Mutating a nanobody against a Bacillota histidine phosphatase family protein

The starting design is a 117-residue nanobody that rests its loops and part of its framework against two largely helical patches on the target, a histidine phosphatase family protein from Bacillota. All structures and binding effects here come from computation rather than experiment.

Target sequence: MKIYLIRHGETDWNRQGRFQGREDIALNENGLLQAKRCAAALSNDRFEAVITSPLVRARRTGEIIAEHLGINKLIVEEGITERDFSKVSGLTPFEREAFYASGEKDDKEPWEKLCDRMLESMYKYAKQFSKEDIIMVSHGASINSVLSVISSGKTGTGKIILKNTCINIIHFEHGKFRLGEYNLTSEEYIALKQGMNIG

Starting nanobody: QLQLVESGGGLVQAGGSLRLSCTASGSANFLGWFRQGPGKEREFVASINEDGSYIYYVDSVKGRFTISRDNAKNTLYLQMNSLKSEDTAVYYCAAAGADVPGGYLHWGKGTRVTVSS

Modelled complex:
Amino acid sequence: MKIYLIRHGETDWNRQGRFQGREDIALNENGLLQAKRCAAALSNDRFEAVITSPLVRARRTGEIIAEHLGINKLIVEEGITERDFSKVSGLTPFEREAFYASGEKDDKEPWEKLCDRMLESMYKYAKQFSKEDIIMVSHGASINSVLSVISSGKTGTGKIILKNTCINIIHFEHGKFRLGEYNLTSEEYIALKQGMNIG
Amino acid sequence: QLQLVESGGGLVQAGGSLRLSCTASGSANFLGWFRQGPGKEREFVASINEDGSYIYYVDSVKGRFTISRDNAKNTLYLQMNSLKSEDTAVYYCAAAGADVPGGYLHWGKGTRVTVSS
Repeated sequence: MKIYLIRHGETDWNRQGRFQGREDIALNENGLLQAKRCAAALSNDRFEAVITSPLVRARRTGEIIAEHLGINKLIVEEGITERDFSKVSGLTPFEREAFYASGEKDDKEPWEKLCDRMLESMYKYAKQFSKEDIIMVSHGASINSVLSVISSGKTGTGKIILKNTCINIIHFEHGKFRLGEYNLTSEEYIALKQGMNIG
Repeated sequence: QLQLVESGGGLVQAGGSLRLSCTASGSANFLGWFRQGPGKEREFVASINEDGSYIYYVDSVKGRFTISRDNAKNTLYLQMNSLKSEDTAVYYCAAAGADVPGGYLHWGKGTRVTVSS
């Protein structure tokens, strides 16, 4: 089975470069359109469920996808929530530079804890839906942590910037995750599916 | 690697005006200005996103400084009006690395602004 791990659509804080963390920022107009385009790109695939983070930007992205694909099973999972950025939540890249230059330490969620809860959640649903593909809608830092662990550090945290509504294909085989294609736009996913048209 | 070159610094009397420029070797999503006064830490001044829809200023410069950008020229500007002696600093252009993972800043070498009383 496969997990399609998808980053939520655009918010105004994405356009501002602000870390969002646990702040419950809604999708902007472009983010809604991105979610609809992502849903259309997935329309020729079958999925048993959509699992989302509780944060509205992820939940709304997942709802749009589920509605378009006719998926009735929508599950909210706290374990795939964004990294808690604590004192640096809401800060732009320039404001974060000033924060760290002052020597002040943030209280952000430890990276290992983020990895553990993301993978625990993914294992739970991979086992529950062992014969079907599923969609999981999460966030930039959370998805990158998974990519880092599964790729043994070849990609992910500190190495790539994930696109809004990007698709990351994760295979679950023999009790283990394996990274497939990742950070795909909706257009790139459609092109990949056309090249993967083999019986 | 993204390179940033500032220009337009100089000596100006209090109450005067100066326009700083920063030419980038490529595009960046977020551009900004920092400054470092004598014996002080580097501080944020202003920033602008790619299409100019989000602009931020430190409180001490609001209403006096205007940040803008010209994407066709990969150039960032800072119009500084009603200058005060406390605006004396080396001004640095910075870019958030749209093309570099991890989002760390790229810095210019700075341009000196001296405001005489």

Numbering is sequential along each chain, not by an antibody scheme. At one patch, binder Asn49, Asp51, Ser53, Tyr54 and Tyr56 gather around target Arg15 and Gln16. At the other, binder Phe34, Phe44, Ser47 and Leu105 surround target Phe94, with binder Ala96 against target Pro93 and binder Leu105 and Trp107 against target Glu97. Binder Phe30 spans both patches. Each variant is made from, and compared with, the best design so far, called the incumbent.

1. Binder Leu31 grazes target Phe94, Ser53 hydrogen-bonds to target Arg15, Tyr54 lies against target Arg15 and Gln16, and Pro101 has no stable contact. What follows from p.Leu31Phe, p.Ser53Trp, p.Tyr54Arg and p.Pro101Trp? Result: The variant comes out far behind in the prediction and cannot be placed reliably. Losing a hydrogen bond and bringing positive charge near target Arg15 may both contribute.

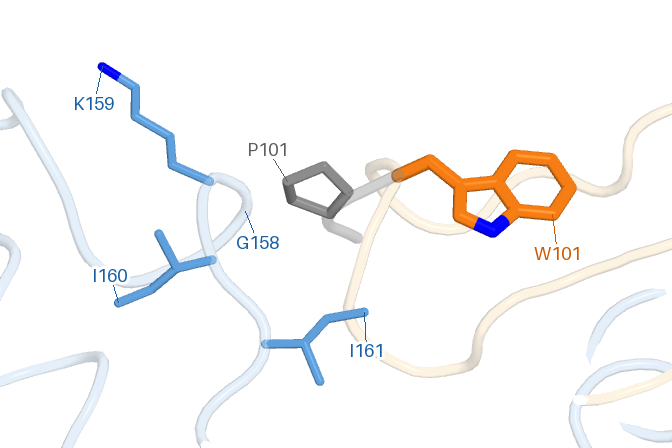
Overlay of p.Pro101Trp by target Gly158, Lys159, Ile160 and Ile161, with the old side chain gray, the new one orange and target residues blue. Throughout, dashed lines are the polar contacts of just the one model drawn; the discussion ignores those that don't recur across predictions.

2. Binder Phe30 touches target Arg15, Gln16, Gly17, Pro93 and Phe94, while binder Pro101 is unengaged. How do p.Phe30Asp and p.Pro101Tyr fare? Result: They are expected to reduce affinity greatly. No dependable pose emerges, but a small, charged aspartate is plausibly a poor substitute for a ring lying between the patches.

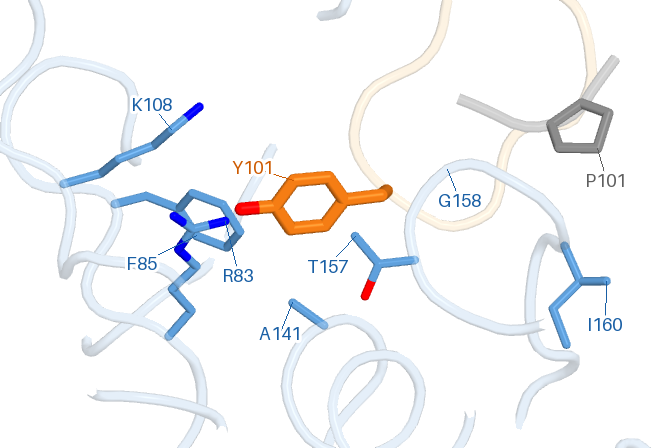
Overlay of p.Pro101Tyr, with target residues including Phe85, Ala141 and Thr157.

3. Binder Asp51 forms a salt bridge with target Arg15, and binder Tyr56 hydrogen-bonds to target Gln16. What do p.Asp51Tyr and p.Tyr56Arg do? Result: The pair is expected to hurt badly, and the binding geometry is uncertain. Removing an acid and adding a base probably makes this surface less welcoming to the target's arginine.

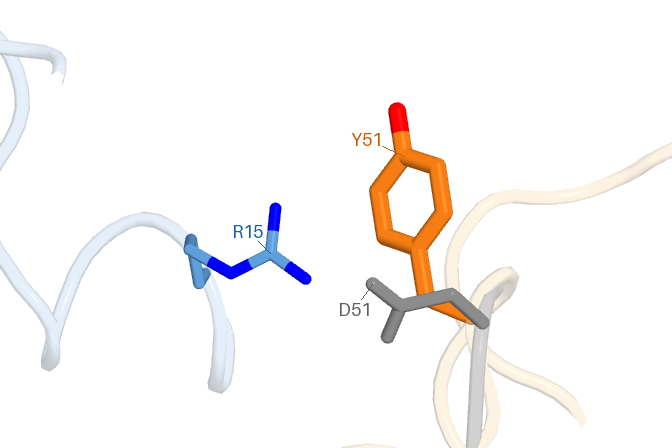
Overlay of p.Asp51Tyr beside target Arg15.

4. What if p.Phe30Leu replaces the ring spanning both patches, while p.Pro101Thr changes the unengaged proline? Result: This variant is inferior by the score, with no trustworthy pose. Leucine remains hydrophobic but may cover less of the target, and removing proline may loosen the binder's loop.

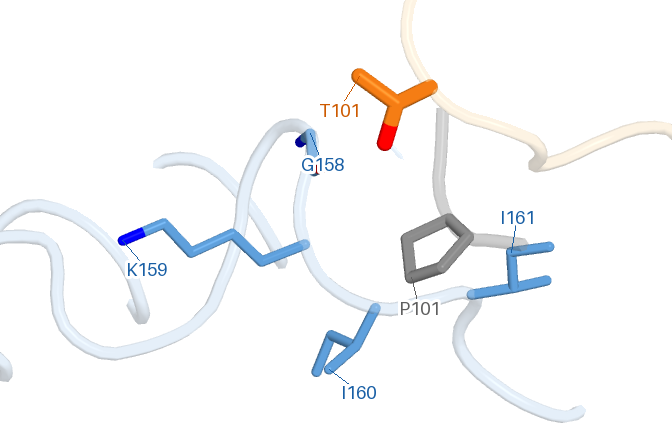
Overlay of p.Pro101Thr near target Gly158 through Ile161.

5. Binder Ala28 makes no lasting contact, whereas Leu105 touches target Phe94 and Glu97. What happens when p.Ala28Ser and p.Leu105Phe accompany p.Phe30Leu and p.Pro101Thr? Result: The combination is expected to reduce affinity. Its placement is unresolved, and the added mutations evidently fail to offset the pair tested in variant 4.

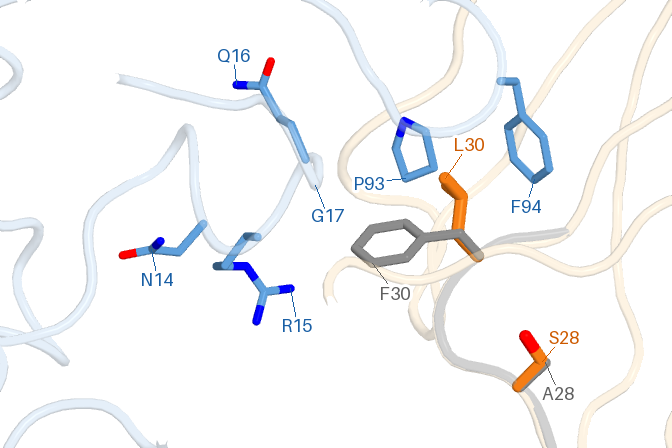
Overlay of p.Phe30Leu and p.Ala28Ser with target Asn14 through Gly17, Pro93 and Phe94.

6. Binder Tyr54 rests on target Arg15 and Gln16, and binder Ala95 has no regular partner on the target. How do p.Tyr54His and p.Ala95Met compare with the incumbent? Result: They come out behind in the prediction, without a settled pose. The smaller ring might cover those target side chains less well, or methionine might crowd the nanobody's own structure.

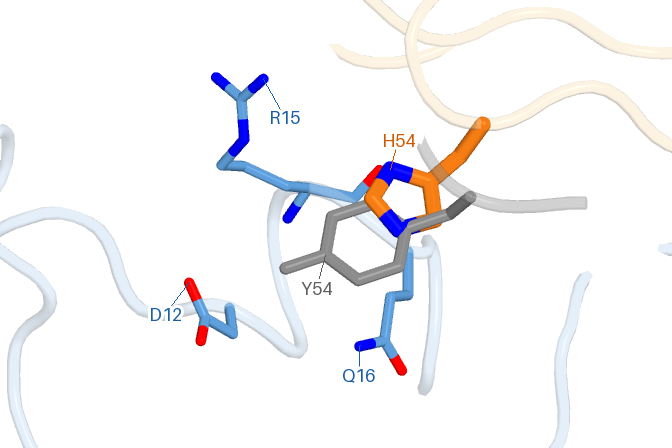
Close-up of p.Tyr54His with target Asp12, Arg15 and Gln16.

7. Target Phe94 contacts binder Phe30 and Ser47 and just brushes binder Ala94, whose neighbour Ala95 is unengaged. What is the effect of p.Phe30Leu, p.Ser47Ala, p.Ala94Lys and p.Ala95Ile? Result: The variant is far inferior by the score. Its contacts cannot be assigned, though trimming the pocket around target Phe94 while placing a lysine beside it could spoil the hydrophobic fit.

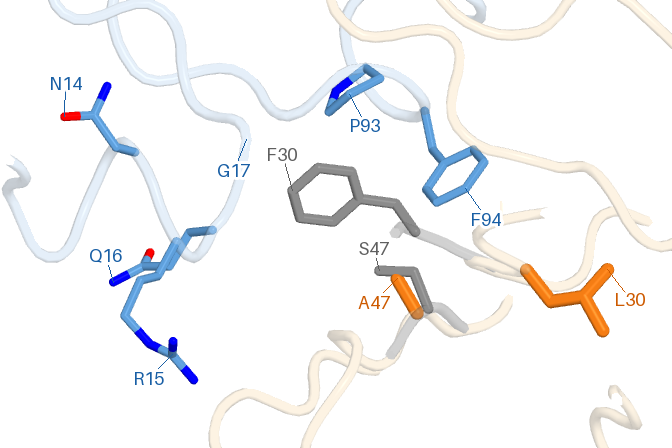
Overlay of p.Phe30Leu and p.Ser47Ala with target Asn14 through Gly17, Pro93 and Phe94.

8. Binder Ala96 leans on target Pro93, while binder Gly52 has no consistent contact. Do p.Gly52Ser and p.Ala96Val, together with p.Phe30Leu and p.Pro101Thr, help or hurt? Result: They are expected to hurt, and no convincing pose is found. The mutations shared with variants 4 and 5 are the simplest explanation, although their separate effects are unknown.

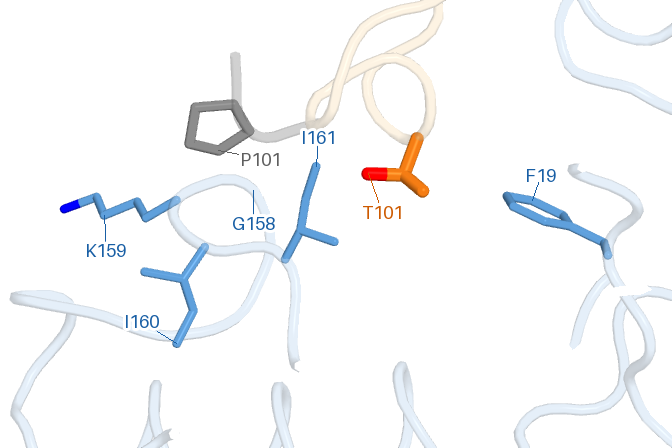
Overlay of p.Pro101Thr with target Phe19 and Gly158 through Ile161.

9. Binder Leu31 skims target Phe94. In the binder's long third loop, CDR3, Gly97 and Ala98 lightly brush target Ile161, and Gly103 is unengaged. What comes of p.Leu31Met, p.Gly97Asn, p.Ala98Pro and p.Gly103Asn? Result: They are expected to enhance affinity greatly, and all four pass into the new incumbent. Binder Met31 still only skims target Phe94, Asn97 and Pro98 hold no stable contact, and Asn103 meets the target's Tyr100. These contacts hardly explain so large a gain. Replacing two glycines and adding a proline may stiffen the loop in a useful shape.

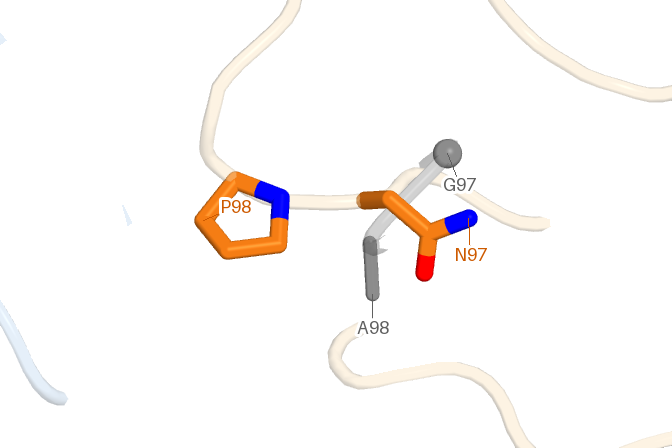
Overlay of p.Ala98Pro and p.Gly97Asn, with no target residue near enough to draw.

10. Neither Val100 nor Pro101 of the binder holds a steady contact with the target. How do p.Val100Tyr and p.Pro101Ser perform? Result: The variant comes out ahead in the prediction and becomes the incumbent. Binder Tyr100 hydrogen-bonds to target Arg7 and nestles against it and target Phe19, Gly140 and Ala141. Binder Ser101 touches target Thr157, and binder Asn103 gains contact with target Pro93. A ring tipped with a hydroxyl seems suited to this partly polar recess, though serine may share the credit by freeing the backbone.

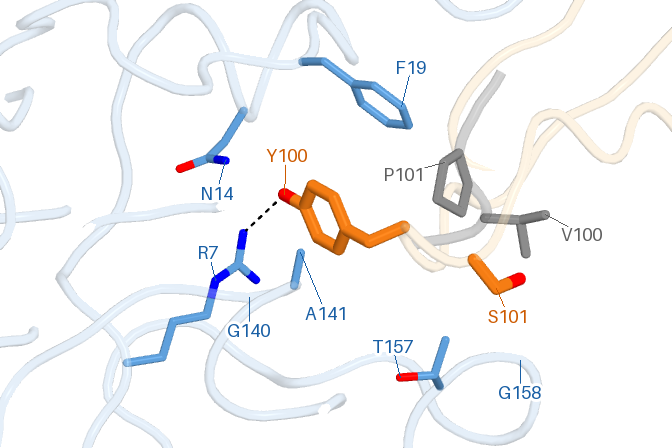
Overlay of p.Val100Tyr and p.Pro101Ser, with target residues including Arg7, Phe19, Gly140, Ala141 and Thr157.

11. With binder Phe30 spanning the original patches and binder Tyr100 in the recess by target Phe19, what do p.Phe30Ile and p.Tyr100Glu bring? Result: They are expected to reduce affinity. Binder Ile30 retains only target Phe94. Binder Glu100 hydrogen-bonds to target Gln20 and touches target Phe85 and Ala141, but also lies against the negatively charged target Glu82. Binder Phe34 loses contact with target Glu97, and binder Asn103 loses packing against target Arg96 and a hydrogen bond to the backbone of target Pro93. Lost packing and charge repulsion probably outweigh the new bonds.

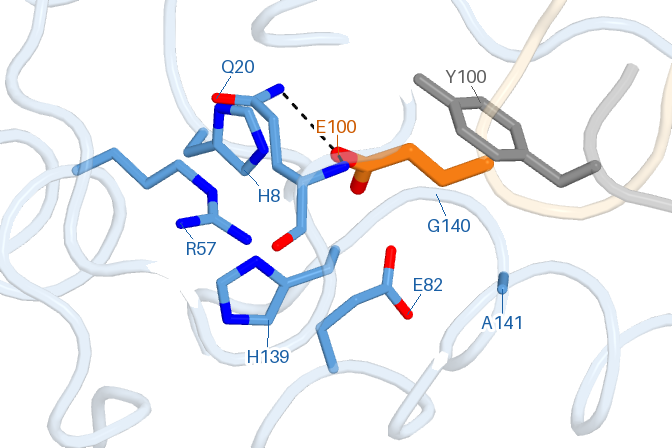
Close-up of p.Tyr100Glu, with target residues including Gln20, Glu82 and Ala141.

12. Binder Tyr104 has no persistent partner on the target. What does p.Tyr104Glu do alone? Result: It is superior by the score and joins the incumbent. Binder Glu104 lies along target Arg96 and forms a salt bridge with it, while the backbones of binder Asp99 and target Gly158 gain a hydrogen bond. Binder Asn103 gives up its hydrogen bonds to target Pro93 and Arg96, and its packing against that proline. The gain belongs to this mutation, most likely through charge pairing.

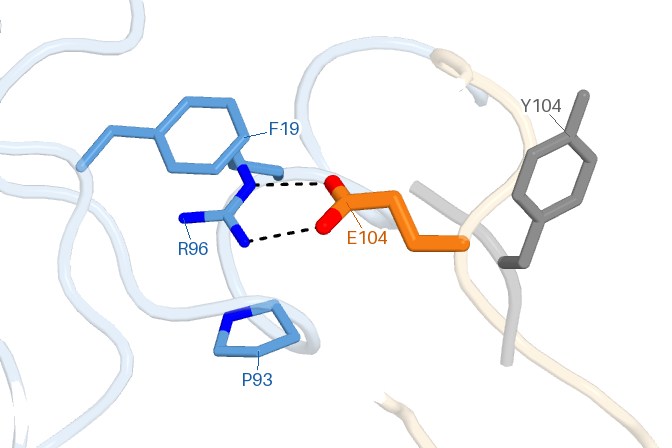
Close-up of p.Tyr104Glu with target Phe19, Pro93 and Arg96.

13. Binder Met31 grazes target Phe94, and binder Tyr100 now sits against target Phe19, Phe85, Gly140 and Ala141. Where do p.Met31Lys and p.Tyr100Asn leave the design? Result: It falls far behind in the prediction, with no reliable placement. Asparagine is probably too short to fill the recess, and lysine may bring charge into a poorly hydrated spot.

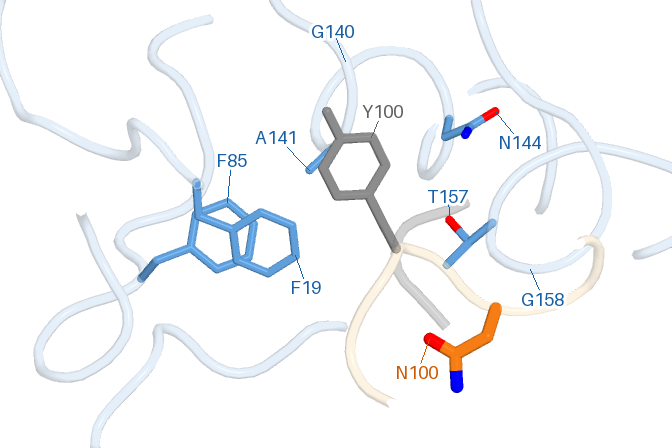
Overlay of p.Tyr100Asn, with target residues including Phe19, Phe85, Gly140 and Ala141.

14. In the incumbent, Phe30 bridges the patches, Pro98 contacts target Ile161, Tyr100 fills the recess and Glu104 pairs with target Arg96. What about p.Phe30Trp, p.Pro98Tyr, p.Tyr100Trp and p.Glu104Tyr? Result: A large reduction in affinity is expected, and the pose is uncertain. The salt-bridging acid is gone, and the larger rings may not fit where the old side chains sit.

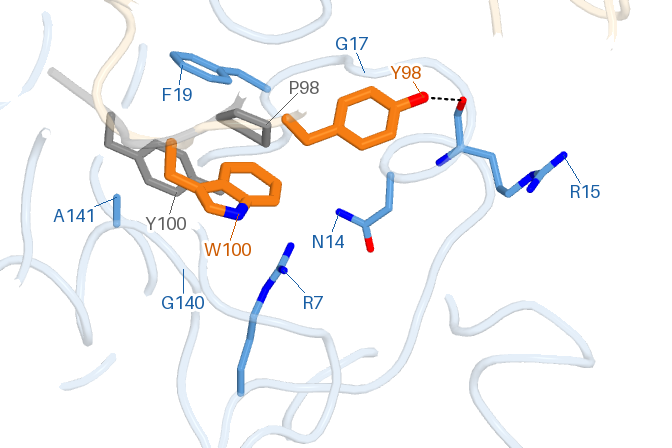
Close-up of p.Tyr100Trp and p.Pro98Tyr, with target residues including Arg7, Phe19, Gly140 and Ala141.

15. Binder Phe30, Ser53 and Tyr54 all engage target Arg15, and binder Glu104 holds target Arg96. How do p.Phe30His, p.Ser53Thr, p.Tyr54Val and p.Glu104Ala fare? Result: They are expected to hurt considerably. Binder Thr53 and Val54 preserve their predecessors' contacts. Binder His30 keeps target Gln16, Gly17 and Phe94 but loses Arg15 and Pro93, and binder Ala104 has no stable partner. This points to positions 30 and 104 as the likelier causes.

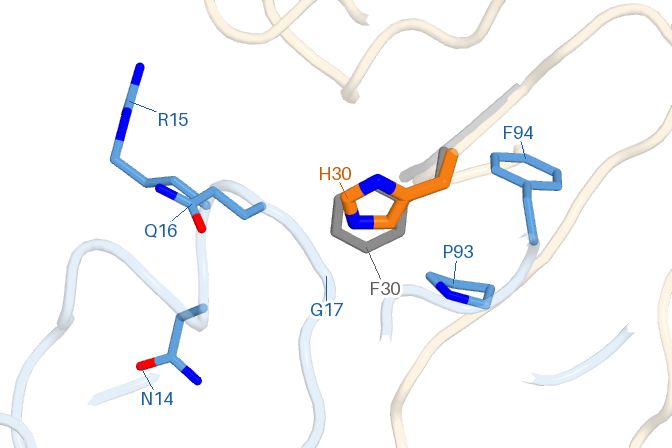
Close-up of p.Phe30His with target Asn14 through Gly17, Pro93 and Phe94.

16. Alongside the bridging Phe30, binder Asp51 pairs with target Arg15, Asn97 touches target Ile161, and Asp99 bonds through its backbone to target Gly158. What follows from p.Phe30Arg, p.Asp51Gln, p.Asn97Tyr and p.Asp99His? Result: The variant is far inferior by the score and lacks a credible pose. Adding positive charge near target Arg15 while removing its acidic partner is a plausible cause.

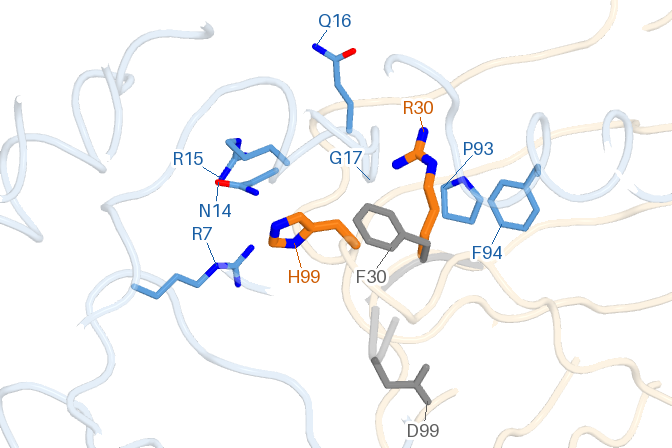
Overlay of p.Phe30Arg and p.Asp99His, with target residues including Arg7, Arg15, Pro93 and Phe94.

17. Binder Phe30, Asp51 and Asp99 sit as just described, and Leu105 rests on target Phe94 and Glu97. What do p.Phe30Ala, p.Asp51Arg, p.Asp99Gly and p.Leu105Ile do? Result: They come out far behind in the prediction, with the geometry unresolved. Alanine probably leaves a gap between the patches, and binder Arg51 may repel target Arg15.

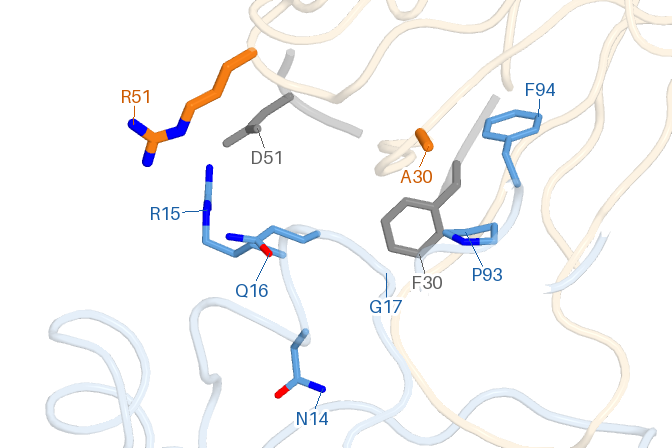
Close-up of p.Phe30Ala and p.Asp51Arg with target Asn14 through Gly17, Pro93 and Phe94.

The best design overall is variant 12, far ahead of the start in the prediction and with a confidently modelled interface. It carries p.Leu31Met, p.Gly97Asn, p.Ala98Pro, p.Val100Tyr, p.Pro101Ser, p.Gly103Asn and p.Tyr104Glu.

Final sequence: QLQLVESGGGLVQAGGSLRLSCTASGSANFMGWFRQGPGKEREFVASINEDGSYIYYVDSVKGRFTISRDNAKNTLYLQMNSLKSEDTAVYYCAAANPDYSGNELHWGKGTRVTVSS

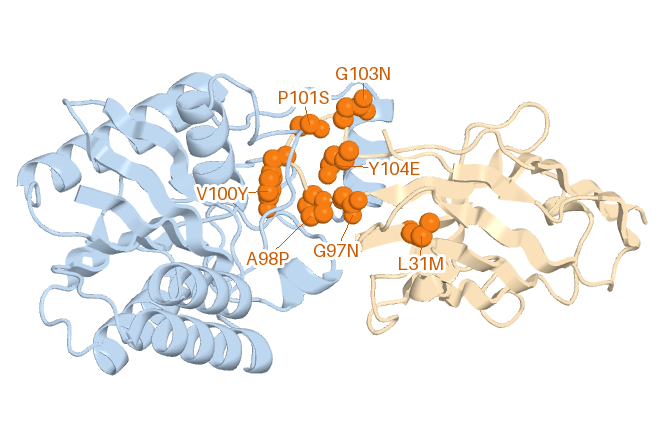
The whole final complex, with the target pale blue, the binder pale orange and side chains that differ from the start as orange spheres.

For this target, the predictions favor keeping the original patches covered. That means phenylalanine at binder position 30, a largely hydrophobic pocket of binder Phe34, Phe44, Ser47 and Leu105 around target Phe94, and an acid at position 51 facing target Arg15, supported by binder Asn49, Ser53 and Tyr54. In the final model, binder Arg42 also pairs with target Glu97.

They also favor extending the interface through CDR3: Asn97 and Pro98 against target Ile161, the backbone of Asp99 bonded to target Gly158, a tyrosine at position 100 in the recess by target Phe19 with serine following it, and a glutamate at position 104 for target Arg96.

They disfavor replacing binder Phe30, bringing positive charge near target Arg15, and exchanging binder Tyr100 for an acidic, shorter or bulkier residue. These cautions are inferred from mutations made in groups, and only the benefit of binder Glu104 rests on a mutation tested alone.